Client: How can a nanobody grip a site where strands and a helix mix charged side chains, backbone groups able to hydrogen bond, and nonpolar patches? The target is a PPC domain-containing protein.

Target sequence: MEFRQFGNRFVLKLDKGEEILETLKQFCTEQNIKLGVVNGIGAVNKVTVGLFDPNTKKYHSSELTGLFEITNLSGNISTMKEETYLHLHINVADEKHHTYGGHLNAATISATGEIIIESINGEVDRQFSEEIGLNLFKF

Starting nanobody: EVQLVESGGGLVQPGRSLTLSCAASGFTVNDYAMGWYRQAPGKQRELVAAIFYSNITYADSVKGRFTISRDNAKNSIYLQMNSLRPEDTALYYCAAGFNFYNPYEYWGQGTQVTVSS

A model of the two together, with the target as the first chain:
Amino acid sequence: MEFRQFGNRFVLKLDKGEEILETLKQFCTEQNIKLGVVNGIGAVNKVTVGLFDPNTKKYHSSELTGLFEITNLSGNISTMKEETYLHLHINVADEKHHTYGGHLNAATISATGEIIIESINGEVDRQFSEEIGLNLFKF
Amino acid sequence: EVQLVESGGGLVQPGRSLTLSCAASGFTVNDYAMGWYRQAPGKQRELVAAIFYSNITYADSVKGRFTISRDNAKNSIYLQMNSLRPEDTALYYCAAGFNFYNPYEYWGQGTQVTVSS
Repeated sequence: MEFRQFGNRFVLKLDKGEEILETLKQFCTEQNIKLGVVNGIGAVNKVTVGLFDPNTKKYHSSELTGLFEITNLSGNISTMKEETYLHLHINVADEKHHTYGGHLNAATISATGEIIIESINGEVDRQFSEEIGLNLFKF
Repeated sequence: EVQLVESGGGLVQPGRSLTLSCAASGFTVNDYAMGWYRQAPGKQRELVAAIFYSNITYADSVKGRFTISRDNAKNSIYLQMNSLRPEDTALYYCAAGFNFYNPYEYWGQGTQVTVSS
């Protein structure tokens, strides 16, 4: 992974074989980014997406392998229990332009990832909600 | 309601083996990152082993001695602990979350492992 900083914005190039969440969590920790916005595009050959059903509190995941274009990668950076917390959603398209999306659990770069992070001065923690079954923003 | 129930702890002599079990209800273990944490008295809770799909991680202190596994039919995960040492004495917790890289959302009450002569 390589990057350049322009004020409160970071432009990242992720390399083939890098896993998006692991790479971004390490980057945000090293740069002390506690609050921010993530946007990106790229190509992946392995992606795990999930869906949480708030009525049953059941989480559904699917692991996809093949040729995929990242048509949208977006989310936020916050903290929980003094650690960087990444909440990202992804949309990928296959060779027939079918799209698959959800909560990003993991994705492996197959060519390049082009990601912009905008840091926000401040901090917002998360707290697990027993009622909802998710790690929610804590204001 | 999500529940994680650990079992299999106990008192054992150094060099012996134990198998810990964690039975999950209210969710499917295959859909979550699952892990074992331990906490010795006066120390911080530390990751022992984690599993999510084909990805497995071990703490350096247990690598080669401990093995995490998953049984989707029993909706359970296991920790096989071989060559136990006194420093493995701790309260062992089962945990579940959406992935390895964020703090886990659900925790069991723990099962005690004591390794002594």

Consultant: It has to match each patch's chemistry. All structures and binding effects here come from evaluating modelled interfaces, not from measurement. Numbering runs sequentially along each chain, without an antibody scheme.

Client: What does the first trial, F to L at nanobody position 52, do?

Consultant: It brings a large predicted loss. In CDR2, F52 rests against target T48 and N105, but with leucine the nanobody cannot be placed reliably, so there are no new contacts to interpret.

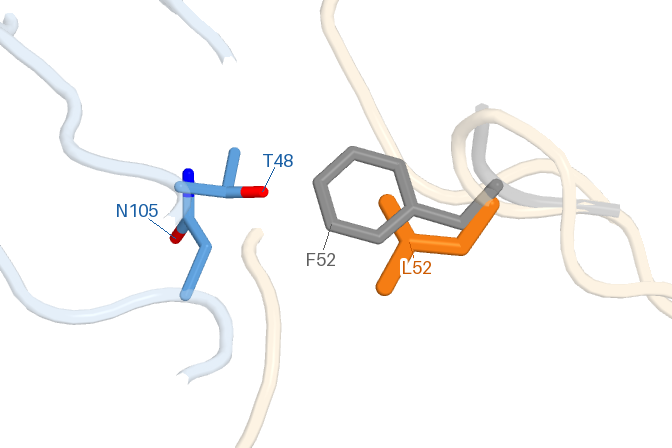
F to L at position 52, overlaid on the earlier pose, with the old side chain gray, the new one orange, and target T48 and N105 blue. These views use one predicted model apiece and draw its polar contacts as dashes; the text counts only contacts that most of the models share.

Client: And F to N at position 52?

Consultant: Predicted affinity decreases sharply, again without a trustworthy binding arrangement. A small polar amide may replace the ring's packing poorly. The starting design stays.

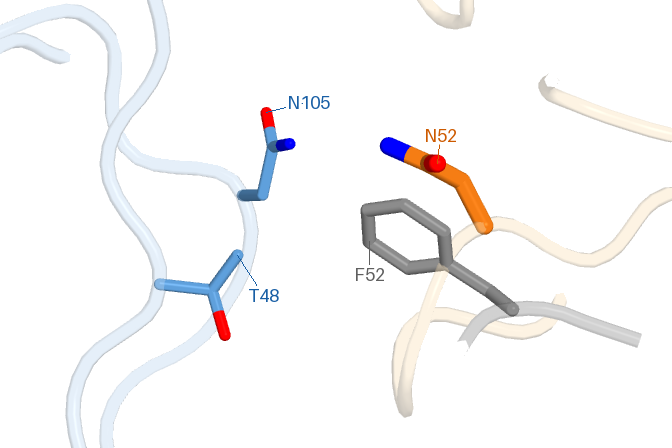
F to N at position 52, with target T48 and N105.

Client: What about E to F at position 105, in CDR3?

Consultant: It outperforms the start in silico and becomes the best design so far. Glutamate contacts target F128 and hydrogen bonds to target N135. Phenylalanine keeps only F128, plausibly a better partner for a ring than for a carboxylate. Elsewhere, binder D31, F52 and Y53 gain contacts with target S61, while binder F98 loses target F52, so the benefit may not be purely local.

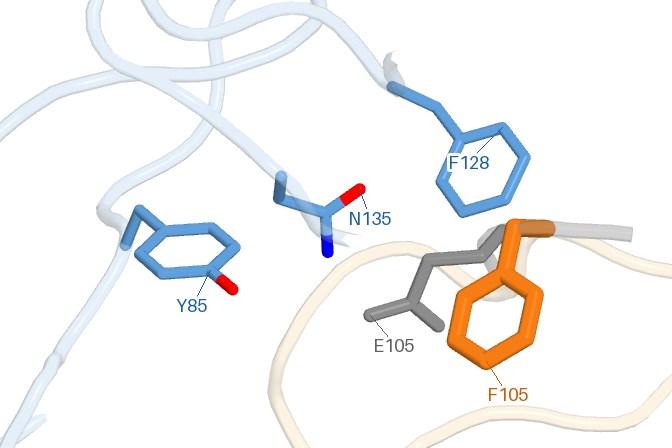
E to F at position 105, with target Y85, F128 and N135.

Client: How does Y to P at position 53 fare?

Consultant: The predicted effect is strongly negative. This CDR2 tyrosine lies across target T48, S61, S62 and E63, hydrogen bonding to the side chain and backbone of S61. The proline variant has no dependable placement, perhaps because it removes those bonds and constrains the loop.

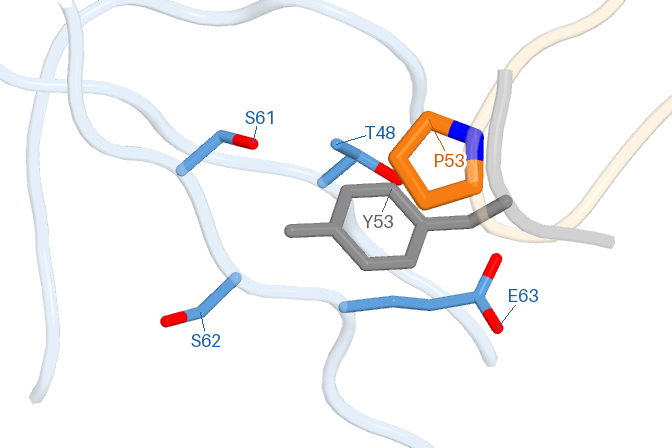
Y to P at position 53, overlaid on the earlier pose, with target T48, S61, S62 and E63.

Client: And T to K at position 57?

Consultant: Predicted affinity increases, and the mutation is carried forward. Threonine at this CDR2 position has no lasting target contact, while lysine just grazes target E22. Opposite charges may help, though so faint a contact is thin evidence.

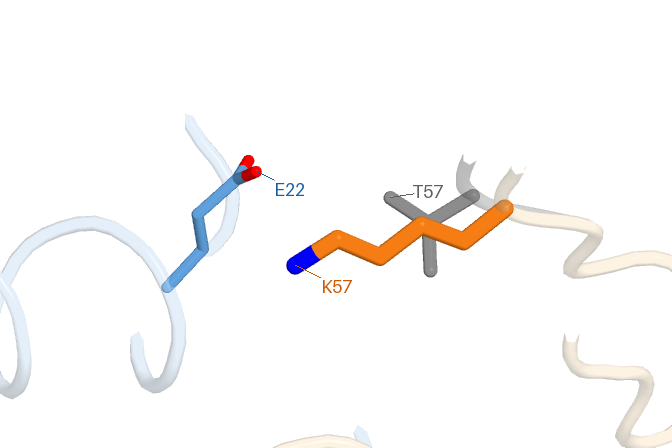
T to K at position 57, with target E22.

Client: What happens with F to Y at position 98?

Consultant: The prediction is essentially unchanged, so F98 stays in CDR3. Both rings sit against target Y59 and L134. The added hydroxyl bonds to the backbone of target G133, possibly only repaying the cost of leaving water.

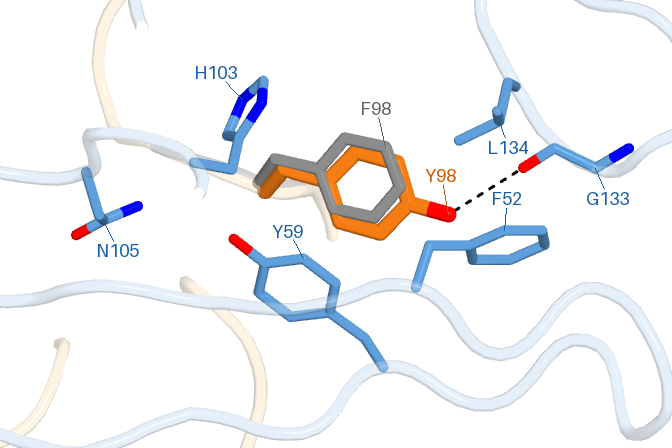
F to Y at position 98, with target F52, Y59, H103, N105, G133 and L134.

Client: And Y to H at position 101, in the same loop?

Consultant: It underperforms in silico and is dropped. Both residues contact L21 and E22 on the target's helix and bond through their backbone to K25, so the contacts don't explain the difference.

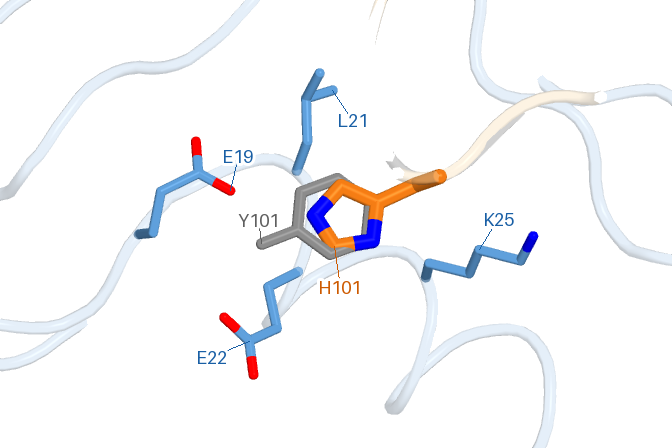
Y to H at position 101, with target E19, L21, E22 and K25.

Client: What does D to L at position 31, in CDR1, do?

Consultant: The predicted loss is large. Aspartate sits against target Y59 and H60 and hydrogen bonds with target S61. Leucine merely touches S61, and binder Y32 and S54 also lose hydrogen bonds, despite new CDR3 contacts. This strand seems to need a polar partner.

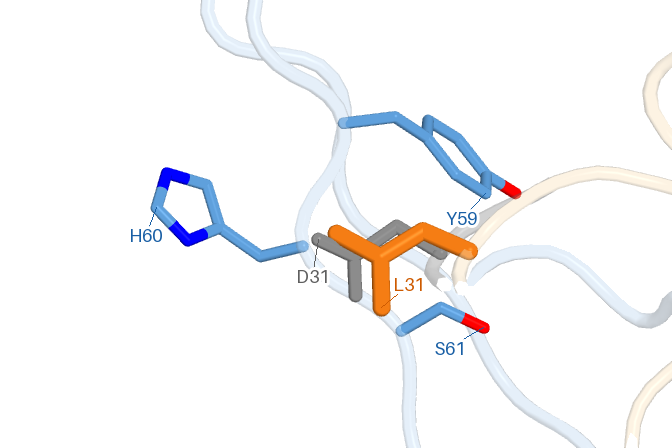
D to L at position 31, with target Y59, H60 and S61.

Client: What about F to L at position 52, now with F105 and K57 in the binder?

Consultant: Here the predicted effect is positive, making this the best design so far. Leucine keeps target T48 and N105 but gives up S61. Meanwhile, binder F98 gains a backbone hydrogen bond to target N105, and binder Y101 adds a bond to target E22 and packing against K25. The smaller side chain may let CDR3 settle closer. Given its large predicted loss in the starting design, this mutation appears to depend on the surrounding sequence.

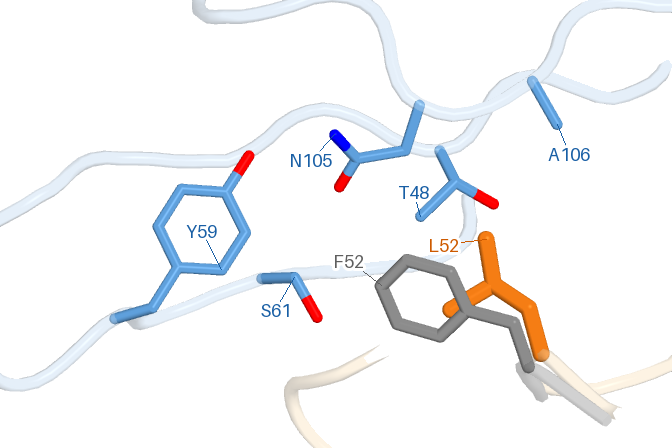
F to L at position 52, with target T48, Y59, S61, N105 and A106.

Client: And S to G at position 54?

Consultant: Predicted affinity decreases, so serine remains in CDR2. Its hydroxyl bonds to target K46 and E63, whereas glycine retains only the backbone bond to E63. Binder Y101 also loses its bond to target E22. A hydroxyl, both donor and acceptor, probably suits that oppositely charged K46 and E63 pair.

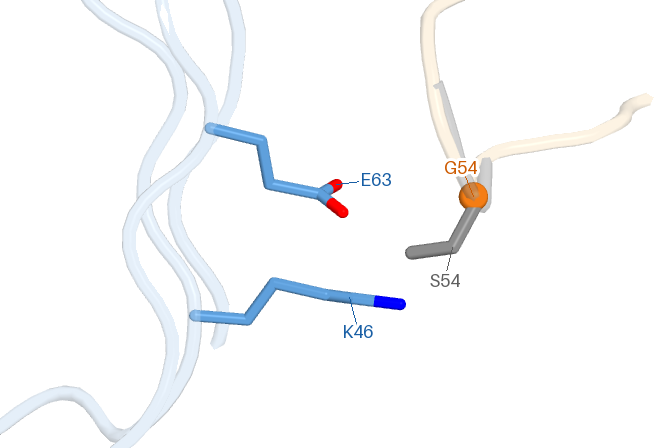
S to G at position 54, with target K46 and E63.

Client: How does Y to Q at position 101 compare?

Consultant: It comes out about level in silico, and tyrosine stays. Glutamine keeps target L21, E22 and the backbone bond to K25, but loses the E22 hydrogen bond and K25 packing. New bonds from binder D31 and N99 may compensate.

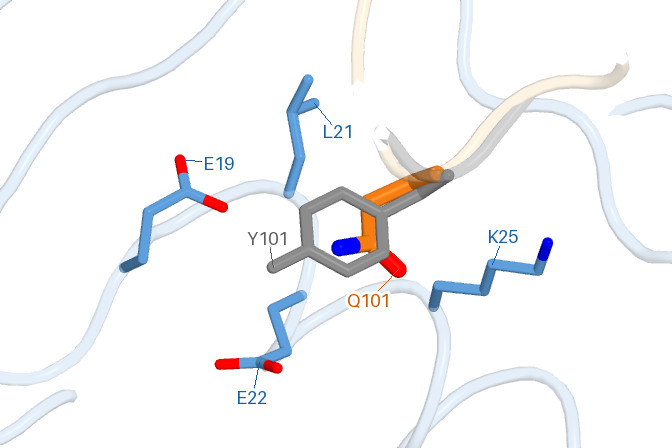
Y to Q at position 101, with target E19, L21, E22 and K25.

Client: And Y to E at position 32?

Consultant: That underperforms badly in silico. The CDR1 tyrosine leans on target Y59 and hydrogen bonds to its backbone. Glutamate still touches Y59 but loses the bond, and extra contacts from binder D31 and F105 do not offset this. The ring and its donor hydroxyl likely both fit here.

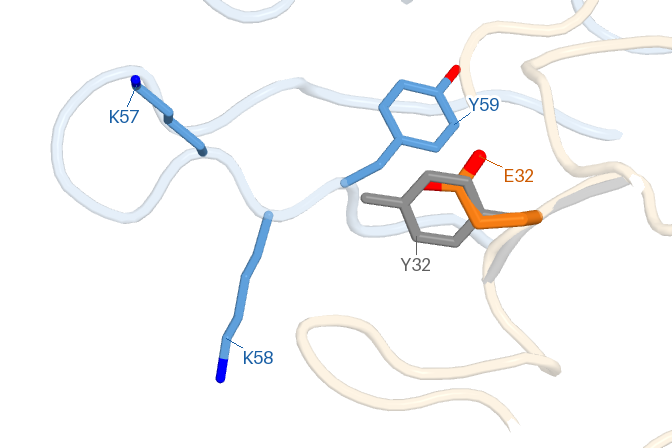
Y to E at position 32, with target K57, K58 and Y59.

Client: What about Y to N at position 101?

Consultant: The predicted effect is neutral, so tyrosine is kept. Asparagine holds the same helix contacts as glutamine, suggesting that the ring is dispensable, although histidine shows that not every replacement is tolerated.

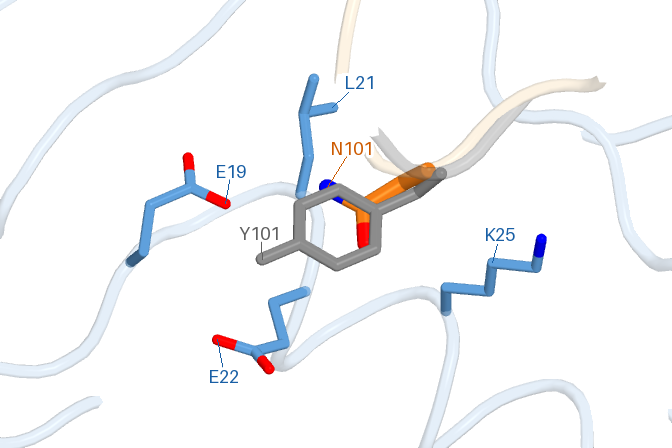
Y to N at position 101, with target E19, L21, E22 and K25.

Client: And Y to H at position 53?

Consultant: Predicted affinity holds steady, and the mutation is not adopted. Histidine loses target T48 but preserves the S61 hydrogen bonds and packing against S62 and E63. Set beside proline, this suggests that a hydrogen-bonding ring matters more than reaching T48.

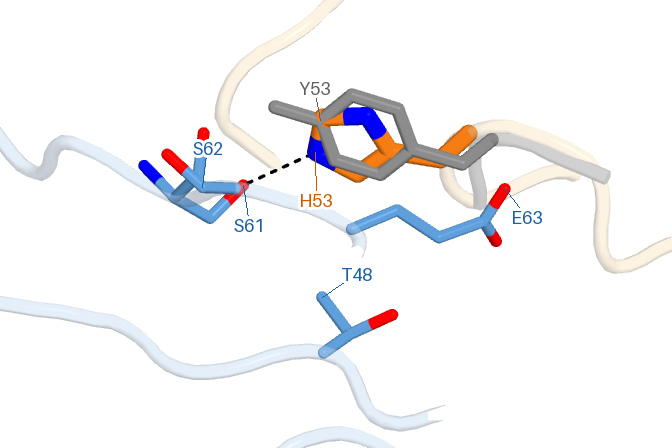
Y to H at position 53, with target T48, S61, S62 and E63.

Client: What does N to T at position 55 do?

Consultant: It gives a predicted loss. Either CDR2 residue hydrogen bonds to target K46. Binder Y101 loses its packing against target K25, but the local contacts offer no clear cause.

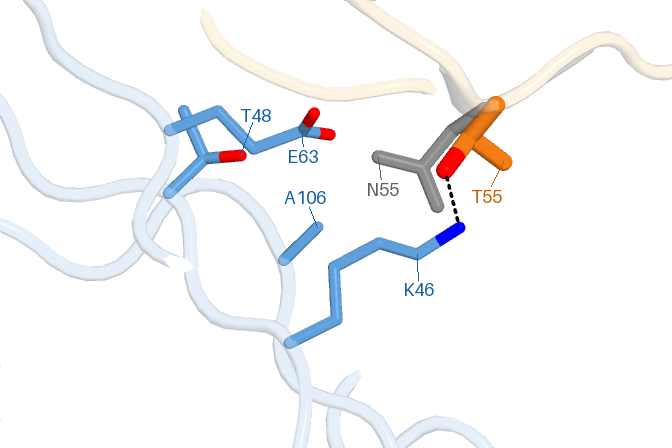
N to T at position 55, with target K46, T48, E63 and A106.

Client: Which design is best overall?

Consultant: The one combining E to F at position 105, T to K at position 57 and F to L at position 52. It far outperforms the start in silico, with moderate confidence in its modelled interface.

Final nanobody: EVQLVESGGGLVQPGRSLTLSCAASGFTVNDYAMGWYRQAPGKQRELVAAILYSNIKYADSVKGRFTISRDNAKNSIYLQMNSLRPEDTALYYCAAGFNFYNPYFYWGQGTQVTVSS

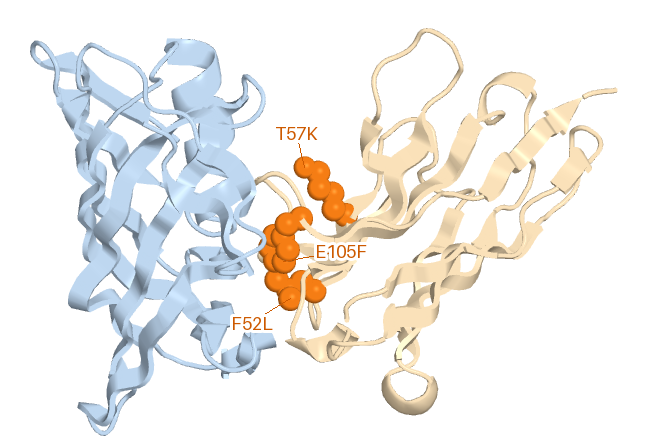
The final complex, with the target pale blue, the binder pale orange, and side chains that differ from the start as orange spheres.

Client: So what does this target want from a binder?

Consultant: The predictions favor hydrogen-bonding partners along the target strand from Y59 to E63: binder D31, Y32, and tyrosine or histidine at 53, with S54 and N55 reaching target K46. They favor phenylalanine at binder 105 against target F128, lysine at 57 near target E22 and, with those present, leucine at 52. Binder position 98 accepts phenylalanine or tyrosine, and 101 accepts tyrosine or an amide.

They disfavor stripping the strand's hydrogen bonds with leucine at 31, glutamate at 32, proline at 53 or glycine at 54. Threonine at 55, histidine at 101 and, at least in the starting design, asparagine at 52 are also predicted liabilities.